The target is the bacterial small ribosomal subunit protein bS18.

Target sequence (residues cited without a prefix): MPVKSHSNVQTKQCYFCTANTKQIDYKDSEILRNFLNPQSKILPKRRTGLCATHQRMLSRSVKRARVMGFVPFTTR

Starting antibody Fv (heavy chain H: and light chain L:, each numbered sequentially): VH: QITLKESGPTLVKPTQTLTLTCTVSGFSATSRGVNWIRQPPGKALEWLGVIYSHGIKFYNAAFMSRLTITKDNSKNQVVLTMNNMDPVDTATYYCARIGGPYIGRALAYWGQGTLVTVSS VL: DIQMTQSPSSLSASVGDRVTITCKASQDISGFLAWYQQKPGKAPKLLIYDRKKRLTGVPDRFSGSGYGTDFTFTISSLQPEDIATYFCQQAGPIPLTFGQGTKLEIK

Predicted complex (target, then binder):
Amino acid sequence: MPVKSHSNVQTKQCYFCTANTKQIDYKDSEILRNFLNPQSKILPKRRTGLCATHQRMLSRSVKRARVMGFVPFTTR
Amino acid sequence: QITLKESGPTLVKPTQTLTLTCTVSGFSATSRGVNWIRQPPGKALEWLGVIYSHGIKFYNAAFMSRLTITKDNSKNQVVLTMNNMDPVDTATYYCARIGGPYIGRALAYWGQGTLVTVSS
Amino acid sequence: DIQMTQSPSSLSASVGDRVTITCKASQDISGFLAWYQQKPGKAPKLLIYDRKKRLTGVPDRFSGSGYGTDFTFTISSLQPEDIATYFCQQAGPIPLTFGQGTKLEIK
Repeated sequence: MPVKSHSNVQTKQCYFCTANTKQIDYKDSEILRNFLNPQSKILPKRRTGLCATHQRMLSRSVKRARVMGFVPFTTR
Repeated sequence: QITLKESGPTLVKPTQTLTLTCTVSGFSATSRGVNWIRQPPGKALEWLGVIYSHGIKFYNAAFMSRLTITKDNSKNQVVLTMNNMDPVDTATYYCARIGGPYIGRALAYWGQGTLVTVSS
Repeated sequence: DIQMTQSPSSLSASVGDRVTITCKASQDISGFLAWYQQKPGKAPKLLIYDRKKRLTGVPDRFSGSGYGTDFTFTISSLQPEDIATYFCQQAGPIPLTFGQGTKLEIK
């Protein structure tokens, strides 16, 4: 049976693994915002497509970026 | 001064691979994404994908099976490759960049665009 | 993906008229909405970002409002040089998505 289309979701490797990323830069707001919804909440792992390791790094980087003023805190 | 310019073939045949180059200047943003967008004649713009420094890239899922975006930092160029072109892929192709980190993904800087026709 | 629906698809108005174009997002995009002007054969020109902020050099007759899903673009007093297609863009999550456009003509 054919599986349902994945046209709205990337099904490949973790974006950071593909780039061989060792550390996620919390100052890089443009890249971090790719993993936030419009309310600046961190997307769940299933939506980000990240591996568990990079998802944890992302979460730490976003939280630090909020404190340092590089991305907004969550909004309604 | 920030500029982007698309170059590449204007005519490809069905099933062929399209390769377009975006040459950028005026920014050395290792974290500034270069976006590819296309516009079929008389239709809405379609976002294709974005590439950042260090090889981080995102594709529109609708195109990701035949789309590759790469970067040549030595030439300050970004390359779009789209396999298996079809007449419905006829469009003006643009590269573009956001205005700054605080304006979301509003695209303030656009290339002039290049019309790619896919026809026998 | 977030669908952007514009209304109307075309519009004819006289010089000096107030023109209003609406854009509806299929999901809440907070204030991440941009408006563009596009003239035939040209690249889009960003006019308004963050739903209501004009880019430097954009005349104050252009304005935007709204929040969440419903957004409005207004030209307070239409000028002859404003003949163009106008479209919205959700400027939040990827994939970026665009309205189909509103073709504006002068009577």

Every structure and binding effect described here is computed, not measured.

The first variant combines H:His54→Leu, H:Arg105→Trp and L:Ile29→Met. H:Arg105 packs against and hydrogen-bonds to Arg33 and Asn34, while H:His54 only grazes Ala19 and L:Ile29 grazes Pro38. The binder bearing these substitutions is predicted to underperform the starting design, which remains the current lead. No reliable pose emerges, but a rigid indole may be unable to reproduce arginine's hydrogen bonds.

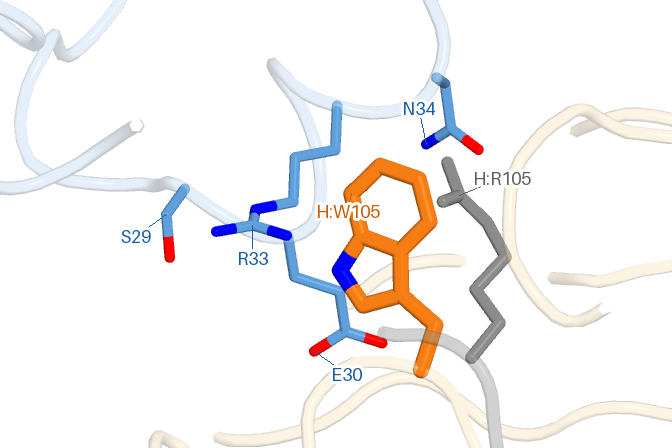
H:Arg105→Trp overlaid on the starting pose near Arg33 and Asn34, with the old side chain gray, the new one orange and target residues blue. The close-ups each come from a single predicted structure, whose polar contacts are dashed; the description keeps to bonds found in a majority of the models.

H:Gly33→Glu, H:Phe58→Trp and H:Tyr59→Phe come next. The H:Gly33 backbone hydrogen-bonds to Glu30, H:Phe58 rests on Tyr15, Asn34 and Phe35, and H:Tyr59 brushes Gln10. Against the target, this variant is predicted to perform worse than the current lead. Its placement is uncertain; the glutamate may repel Glu30, or the tryptophan may be too large.

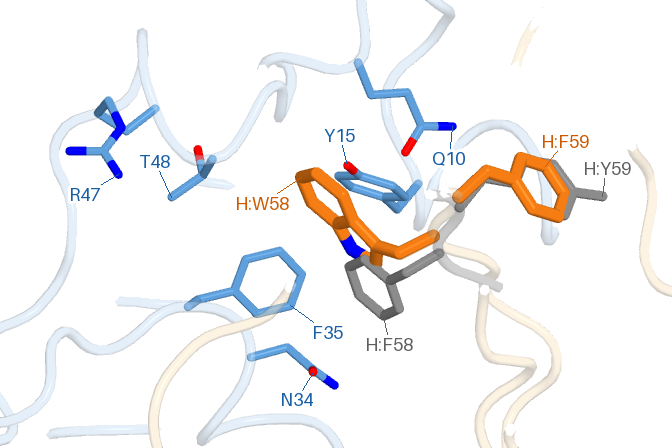
H:Phe58→Trp and H:Tyr59→Phe overlaid on the starting pose, with Gln10, Tyr15, Asn34 and Phe35.

Another variant carries H:Tyr102→Arg, H:Arg105→Met and L:Phe32→Arg. H:Tyr102 skims Gly69, H:Arg105 holds Arg33 and Asn34, and L:Phe32 lies against Pro38. It is expected to bind about as strongly as the current lead and is not kept. In a shifted pose, H:Arg102 has no stable partner and H:Met105 scarcely reaches Glu30 and Asn34. L:Arg32 retains Pro38 and hydrogen-bonds to Ser40, but sits near the similarly charged Arg33. Gains and losses plausibly cancel.

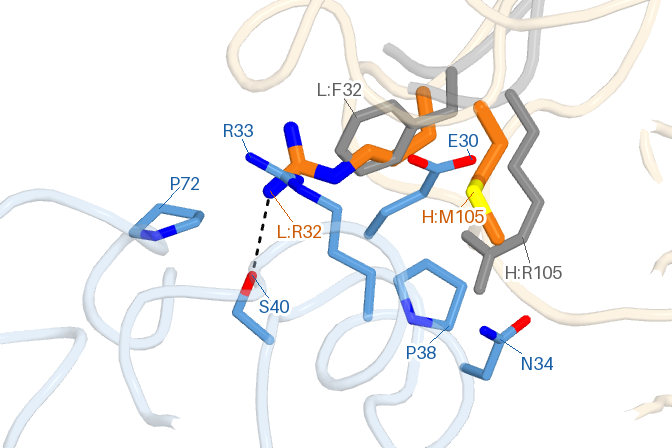
L:Phe32→Arg and H:Arg105→Met with Glu30, Arg33, Asn34, Pro38 and Ser40.

H:Tyr52→Ile and H:Ile98→Tyr both change residues that pack against Glu30. H:Tyr52 also contacts Ile31 and hydrogen-bonds to Asn34. The binder bearing this pair underperforms the current lead in the prediction, and no dependable pose is found. Isoleucine lacks tyrosine's ring and hydroxyl, a likely cost, though crowding by H:Tyr98 could also contribute.

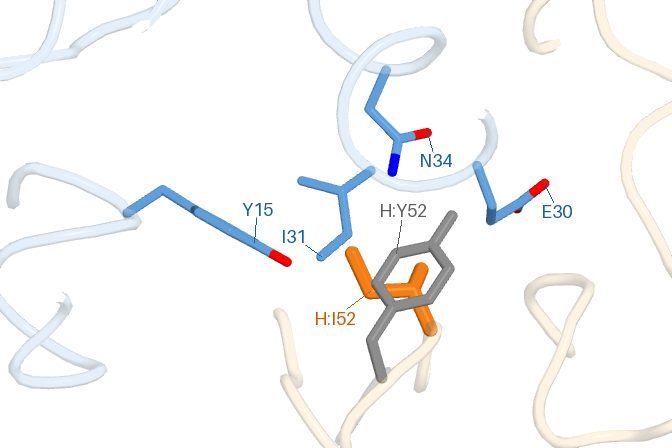
H:Tyr52→Ile with Tyr15, Glu30, Ile31 and Asn34.

H:Ser31→Gly, H:Arg32→Lys and H:Gly104→Glu are tried together. H:Ser31 has no lasting contact, H:Arg32 forms a salt bridge with Glu30, and H:Gly104 grazes Arg33. Against the target, the variant's computed performance is on par with the current lead, which stays. H:Glu104 gains packing and a salt bridge with Arg33, while H:Lys32 hardly reaches Glu30 and L:Ser30 loses its hydrogen bond to Gln39. One ion pair seems to be traded for another.

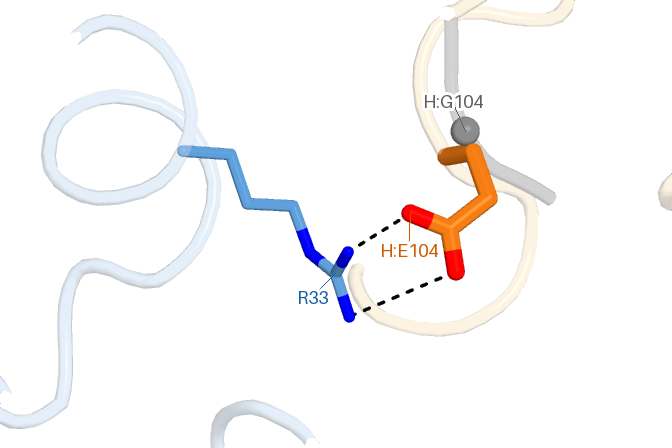
H:Gly104→Glu beside Arg33.

H:Gly33→Tyr, H:Ile98→Thr and H:Arg105→Tyr all face one target helix, where H:Gly33 and H:Ile98 meet Glu30 and H:Arg105 engages Arg33 and Asn34. This variant is predicted to bind less strongly than the current lead. It cannot be placed with confidence; the added rings may crowd the helix.

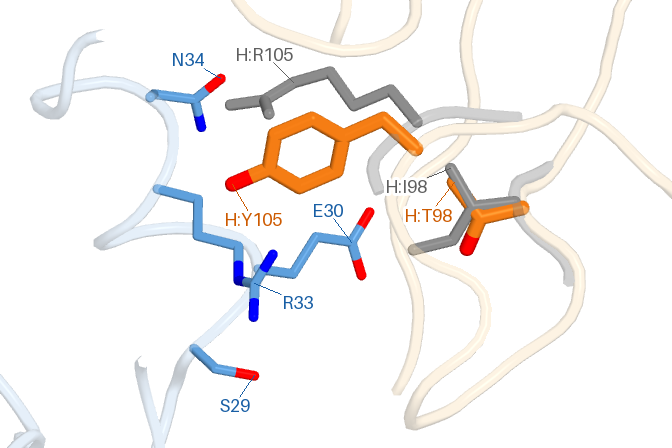
H:Arg105→Tyr and H:Ile98→Thr overlaid on the starting pose, with Glu30, Arg33 and Asn34.

H:Ser53→Arg in CDR-H2 and H:Ile103→Pro in CDR-H3 replace residues with no consistent target contact. The binder bearing them is predicted to outperform the current lead and takes its place. H:Arg53 forms a salt bridge with Asp28 and the H:Pro103 backbone hydrogen-bonds to Arg33, although L:Ser30 loses its hydrogen bonds to Pro38 and Gln39. Arginine's reach toward an acidic loop may help, as may proline's stiffening of CDR-H3.

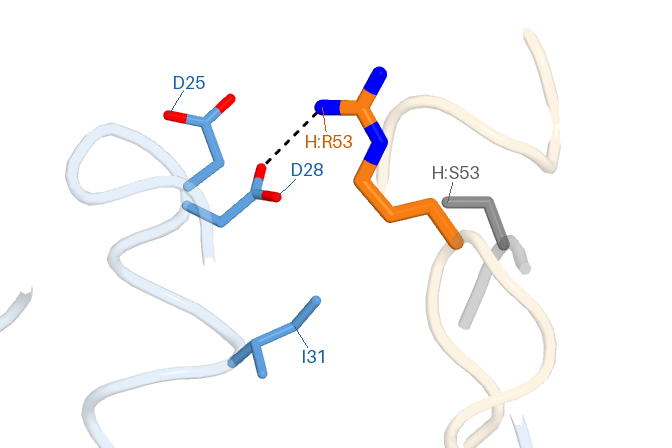
H:Ser53→Arg with Asp25, Asp28 and Ile31.

Onto this design go H:Tyr52→Arg, H:Tyr59→Asn and L:Ile29→Leu. H:Tyr52 engages Glu30, Ile31 and Asn34, whereas the others only brush Gln10 and Pro38, respectively. Against the target, the variant is predicted to perform far worse than the current lead. There is no trustworthy pose, but losing the well-packed H:Tyr52 ring is the likeliest cause.

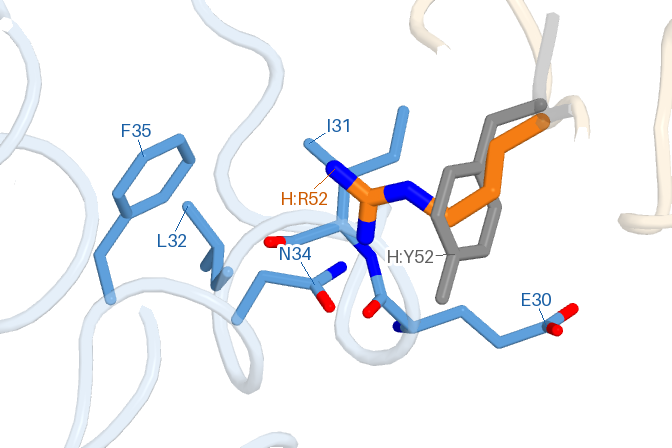
H:Tyr52→Arg overlaid on the earlier pose, with Glu30, Ile31 and Asn34.

The next variant pairs H:His54→Ser with H:Pro103→Ser. The histidine skims Ala19, and the proline's backbone bonds to Arg33. The variant is expected to bind less strongly than the current lead. The pose moves, H:Ser54 only grazes Asp28 and Ile31, H:Ser103 has no stable contact, and the H:Arg53 salt bridge disappears. A looser CDR-H3 may be responsible, though neither substitution is tested alone.

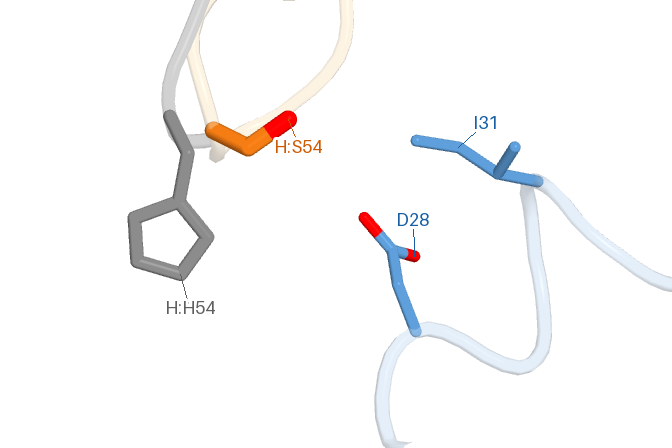
H:His54→Ser near Asp28 and Ile31, with the earlier binder overlaid on the new pose.

L:Ser30→Phe, L:Gly92→Leu and L:Ile94→Val alter CDR-L1 and CDR-L3. In the current lead, L:Ser30 touches Pro38 and hydrogen-bonds to Thr75, L:Gly92 has no regular partner, and L:Ile94 brushes Asn8 and Asn34. The binder bearing these substitutions outperforms that design in the prediction and becomes the current lead.

In a shifted pose, L:Phe30 covers Asn37, Pro38 and Leu43, L:Leu92 also meets Leu43, and L:Val94 packs against Tyr15 and bonds to it through the backbone. Backbone hydrogen bonds also join H:Pro101 to Arg33 and L:Asp28 to Arg47, while the H:Arg53 salt bridge is lost. Burying more nonpolar surface probably outweighs that loss.

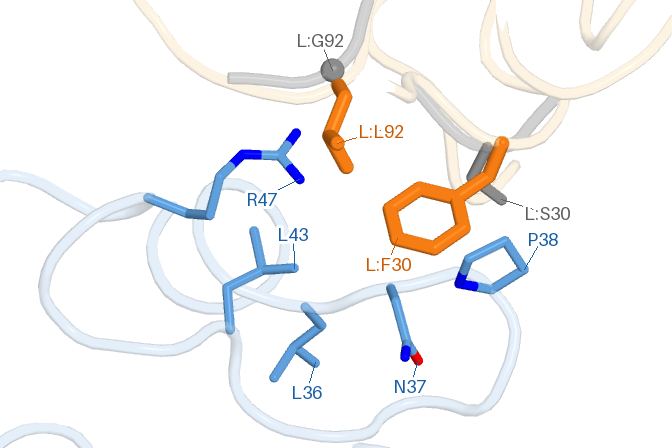
L:Ser30→Phe and L:Gly92→Leu near Asn37, Pro38 and Leu43, with the earlier binder overlaid on the new pose.

H:Phe58→Ile and H:Arg105→Ser follow. H:Phe58 now nestles among Tyr15, Phe16, Ile31 and Phe35, and H:Arg105 bonds to the Glu30 backbone. Against the target, this variant's computed performance is far worse than the current lead's. H:Ile58 keeps only Tyr15 and Phe16, and H:Pro101 loses its bond to Arg33. A hydrogen bond from H:Ser105 to Asn34 and a restored H:Arg53 bridge to Asp28 apparently cannot offset a poorly filled hydrophobic patch and the loss of H:Arg105.

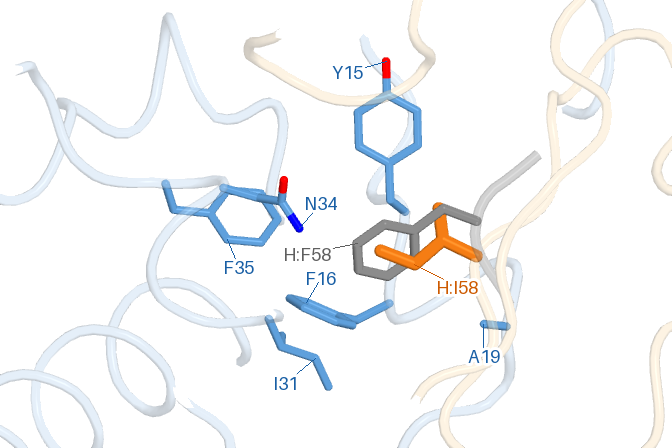
H:Phe58→Ile with Tyr15, Phe16, Ile31 and Phe35.

H:Phe58→Ser changes the same ring, alongside H:Pro101→Glu and H:Pro103→Leu. H:Pro101 makes a backbone hydrogen bond to Arg33, which H:Pro103 now only skims. The variant is predicted to bind far less strongly than the current lead and has no settled pose. Serine probably leaves the hydrophobic patch uncovered, and removing the prolines may slacken CDR-H3.

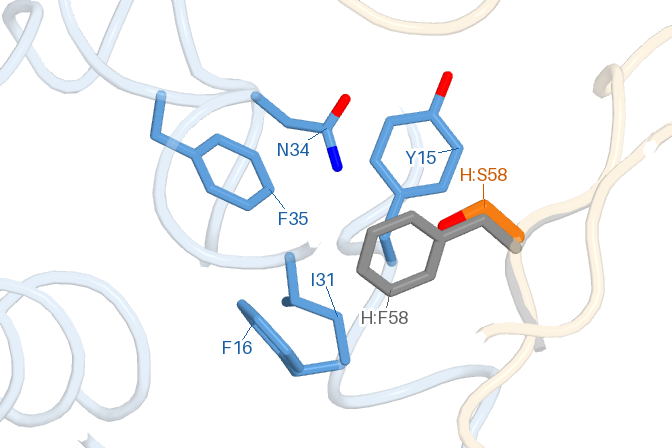
H:Phe58→Ser overlaid on the earlier pose, with Tyr15, Phe16, Ile31 and Phe35.

Another variant joins H:Gly33→Ser, H:Arg53→Tyr and L:Asp28→Glu. Backbone hydrogen bonds link H:Gly33 to Glu30 and L:Asp28 to Arg47, while H:Arg53 leans on the target's Asp28. The binder bearing these substitutions is predicted to underperform the current lead by a wide margin. With no reliable pose the cause is unclear, though H:Gly33 may have no room for even a small side chain.

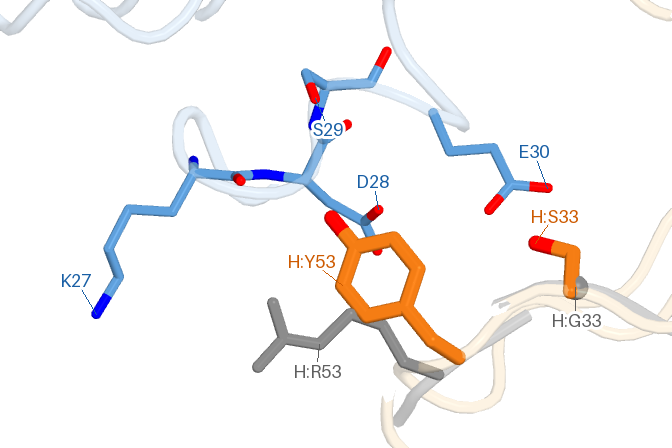
H:Arg53→Tyr and H:Gly33→Ser overlaid on the earlier pose, with Lys27, Asp28 and Glu30.

H:His54→Ser returns, now with L:Phe32→Tyr and L:Pro93→Gly. H:His54 grazes Asp25 and Asp28, L:Phe32 rests on Asn37 and Pro38, and L:Pro93 brushes Asn34. Against the target, this variant is predicted to perform better than the current lead, and it is carried forward.

H:Ser54 hydrogen-bonds to Asp28, and neighboring H:Arg53 gains a salt bridge with Asp25. L:Tyr32 keeps Pro38, L:Gly93 still only brushes Asn34, and the L:Val94 backbone bond moves from Tyr15 to Asn34. Serine may fit the acidic loop more closely while glycine lets CDR-L3 adjust. The same serine appeared in a weaker variant earlier, so any benefit may depend on context.

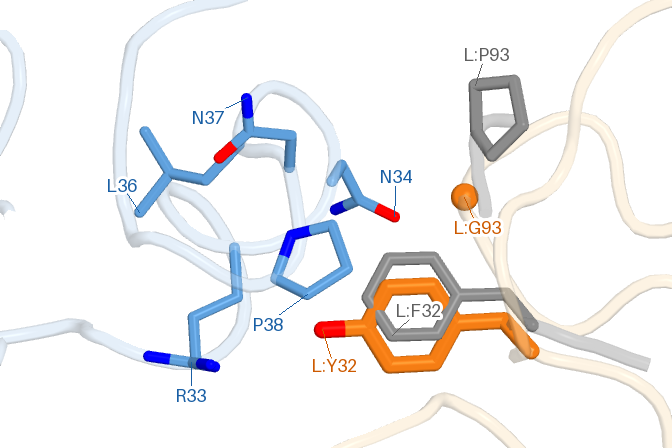
L:Phe32→Tyr and L:Pro93→Gly with Asn34, Asn37 and Pro38.

Next are H:Tyr52→Ile, H:Ser54→Ile and L:Leu92→Ile. H:Tyr52 lies on Glu30 and Ile31 and bonds to Asn34, H:Ser54 bonds to Asp28, and L:Leu92 loosely borders Leu43 and nearby residues. The variant is expected to bind far less strongly than the current lead. No clear pose results, but isoleucine can make neither side-chain hydrogen bond, which may explain the drop.

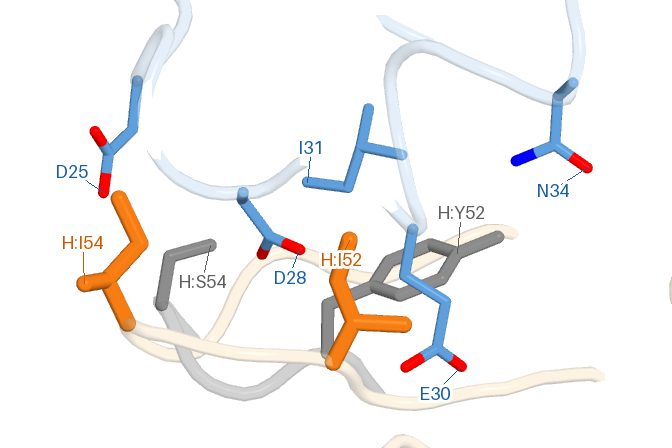
H:Tyr52→Ile and H:Ser54→Ile overlaid on the earlier pose, with Asp28, Glu30, Ile31 and Asn34.

A further variant has H:Arg53→Ser, H:Tyr102→Gly and L:Pro95→Glu. H:Arg53 pairs with Asp25 and contacts Asp28, H:Tyr102 skims Arg33, and L:Pro95 sits against Tyr15. The binder bearing these substitutions is predicted to perform like the current lead and is not adopted. H:Ser53 hardly reaches Asp28 and H:Gly102 has no lasting contact, but L:Glu95 forms a salt bridge with Lys12, perhaps compensating for the one lost.

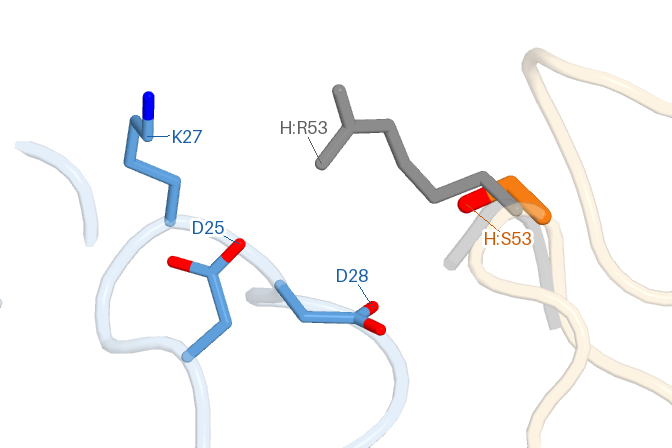
H:Arg53→Ser with Asp25, Lys27 and Asp28.

H:Ile56→Gln, H:Tyr102→Asp and L:Phe30→Leu are combined. H:Ile56 contacts Ile31, H:Tyr102 grazes Arg33, and L:Phe30 spans Asn37, Pro38 and Leu43. Against the target, the variant is predicted to perform far worse than the current lead. H:Gln56 adds Phe16 packing and a hydrogen bond to Thr21, but H:Asp102 finds no partner and L:Leu30 misses Leu43. The H:Arg53 bridge to Asp25 and a hydrogen bond from L:Gln27 to Arg47 also vanish. Together, these losses probably dominate.

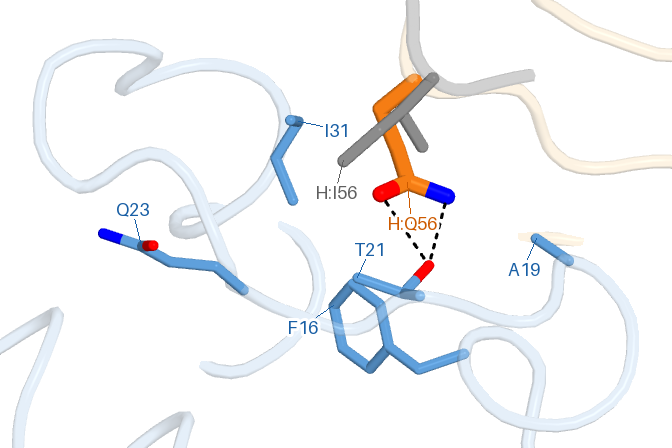
H:Ile56→Gln with Phe16, Thr21 and Ile31.

L:Gln27→Ser and L:Phe30→His change the glutamine that holds Arg47 and the ring covering Asn37, Pro38 and Leu43. The variant is predicted to bind far less strongly than the current lead. The binder repositions: L:Ser27 has no stable contact, L:His30 keeps only Pro38, and L:Asp28 loses its bond to Arg47. The shorter serine and more polar ring seem to loosen CDR-L1's hold.

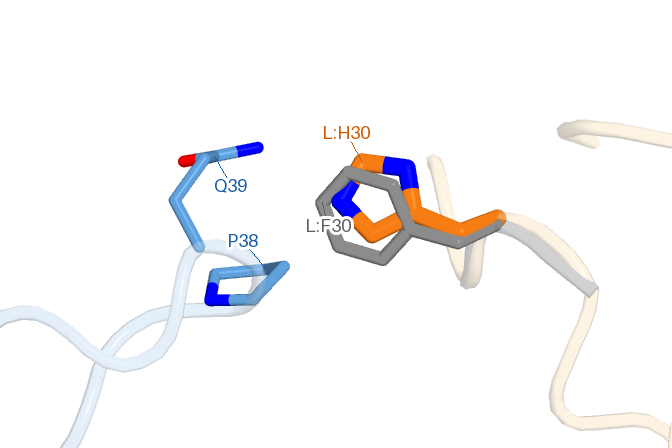
L:Phe30→His near Pro38 and Gln39, with the earlier binder overlaid on the new pose.

The best design overall is the current lead, predicted to bind far better than the start. It carries H:Ser53→Arg, H:His54→Ser, H:Ile103→Pro, L:Ser30→Phe, L:Phe32→Tyr, L:Gly92→Leu, L:Pro93→Gly and L:Ile94→Val, and its interface is modelled with confidence.

Final sequence: VH: QITLKESGPTLVKPTQTLTLTCTVSGFSATSRGVNWIRQPPGKALEWLGVIYRSGIKFYNAAFMSRLTITKDNSKNQVVLTMNNMDPVDTATYYCARIGGPYPGRALAYWGQGTLVTVSS VL: DIQMTQSPSSLSASVGDRVTITCKASQDIFGYLAWYQQKPGKAPKLLIYDRKKRLTGVPDRFSGSGYGTDFTFTISSLQPEDIATYFCQQALGVPLTFGQGTKLEIK

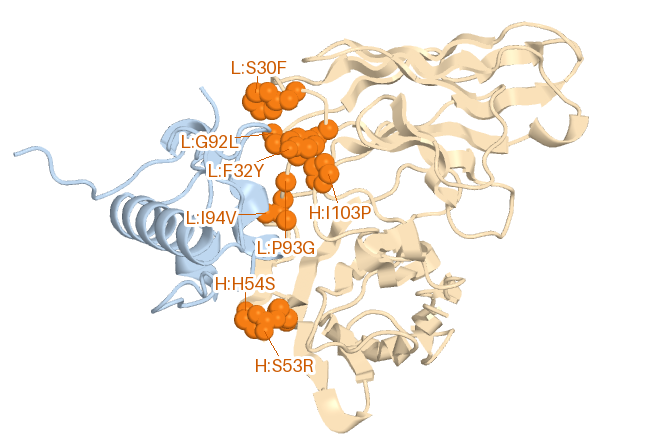
The final complex, with the target pale blue, the binder pale orange and side chains that differ from the start as orange spheres.

Because every variant changes several residues, preferences at single positions are inferences. The predictions favor an interface carried by aromatic rings: H:Phe58 among Tyr15, Phe16, Ile31 and Phe35; H:Tyr52 on Glu30 and Ile31, with a hydrogen bond to Asn34; and L:Phe30 across Asn37, Pro38 and Leu43. Around these, they favor H:Gly33 next to Glu30, compact nonpolar L:Val94 against Tyr15, the long polar L:Gln27 reaching Arg47, and basic H:Arg53 with small polar H:Ser54 facing Asp25 and Asp28. H:Pro103 may help by shaping CDR-H3.

The predictions disfavor replacing those rings with aliphatic or polar residues, adding a side chain at H:Gly33, or putting an aromatic residue in place of H:Arg105, although methionine is tolerated there in one variant. Individual salt bridges appear exchangeable, and new polar contacts are not predicted to make up for lost packing by the main rings.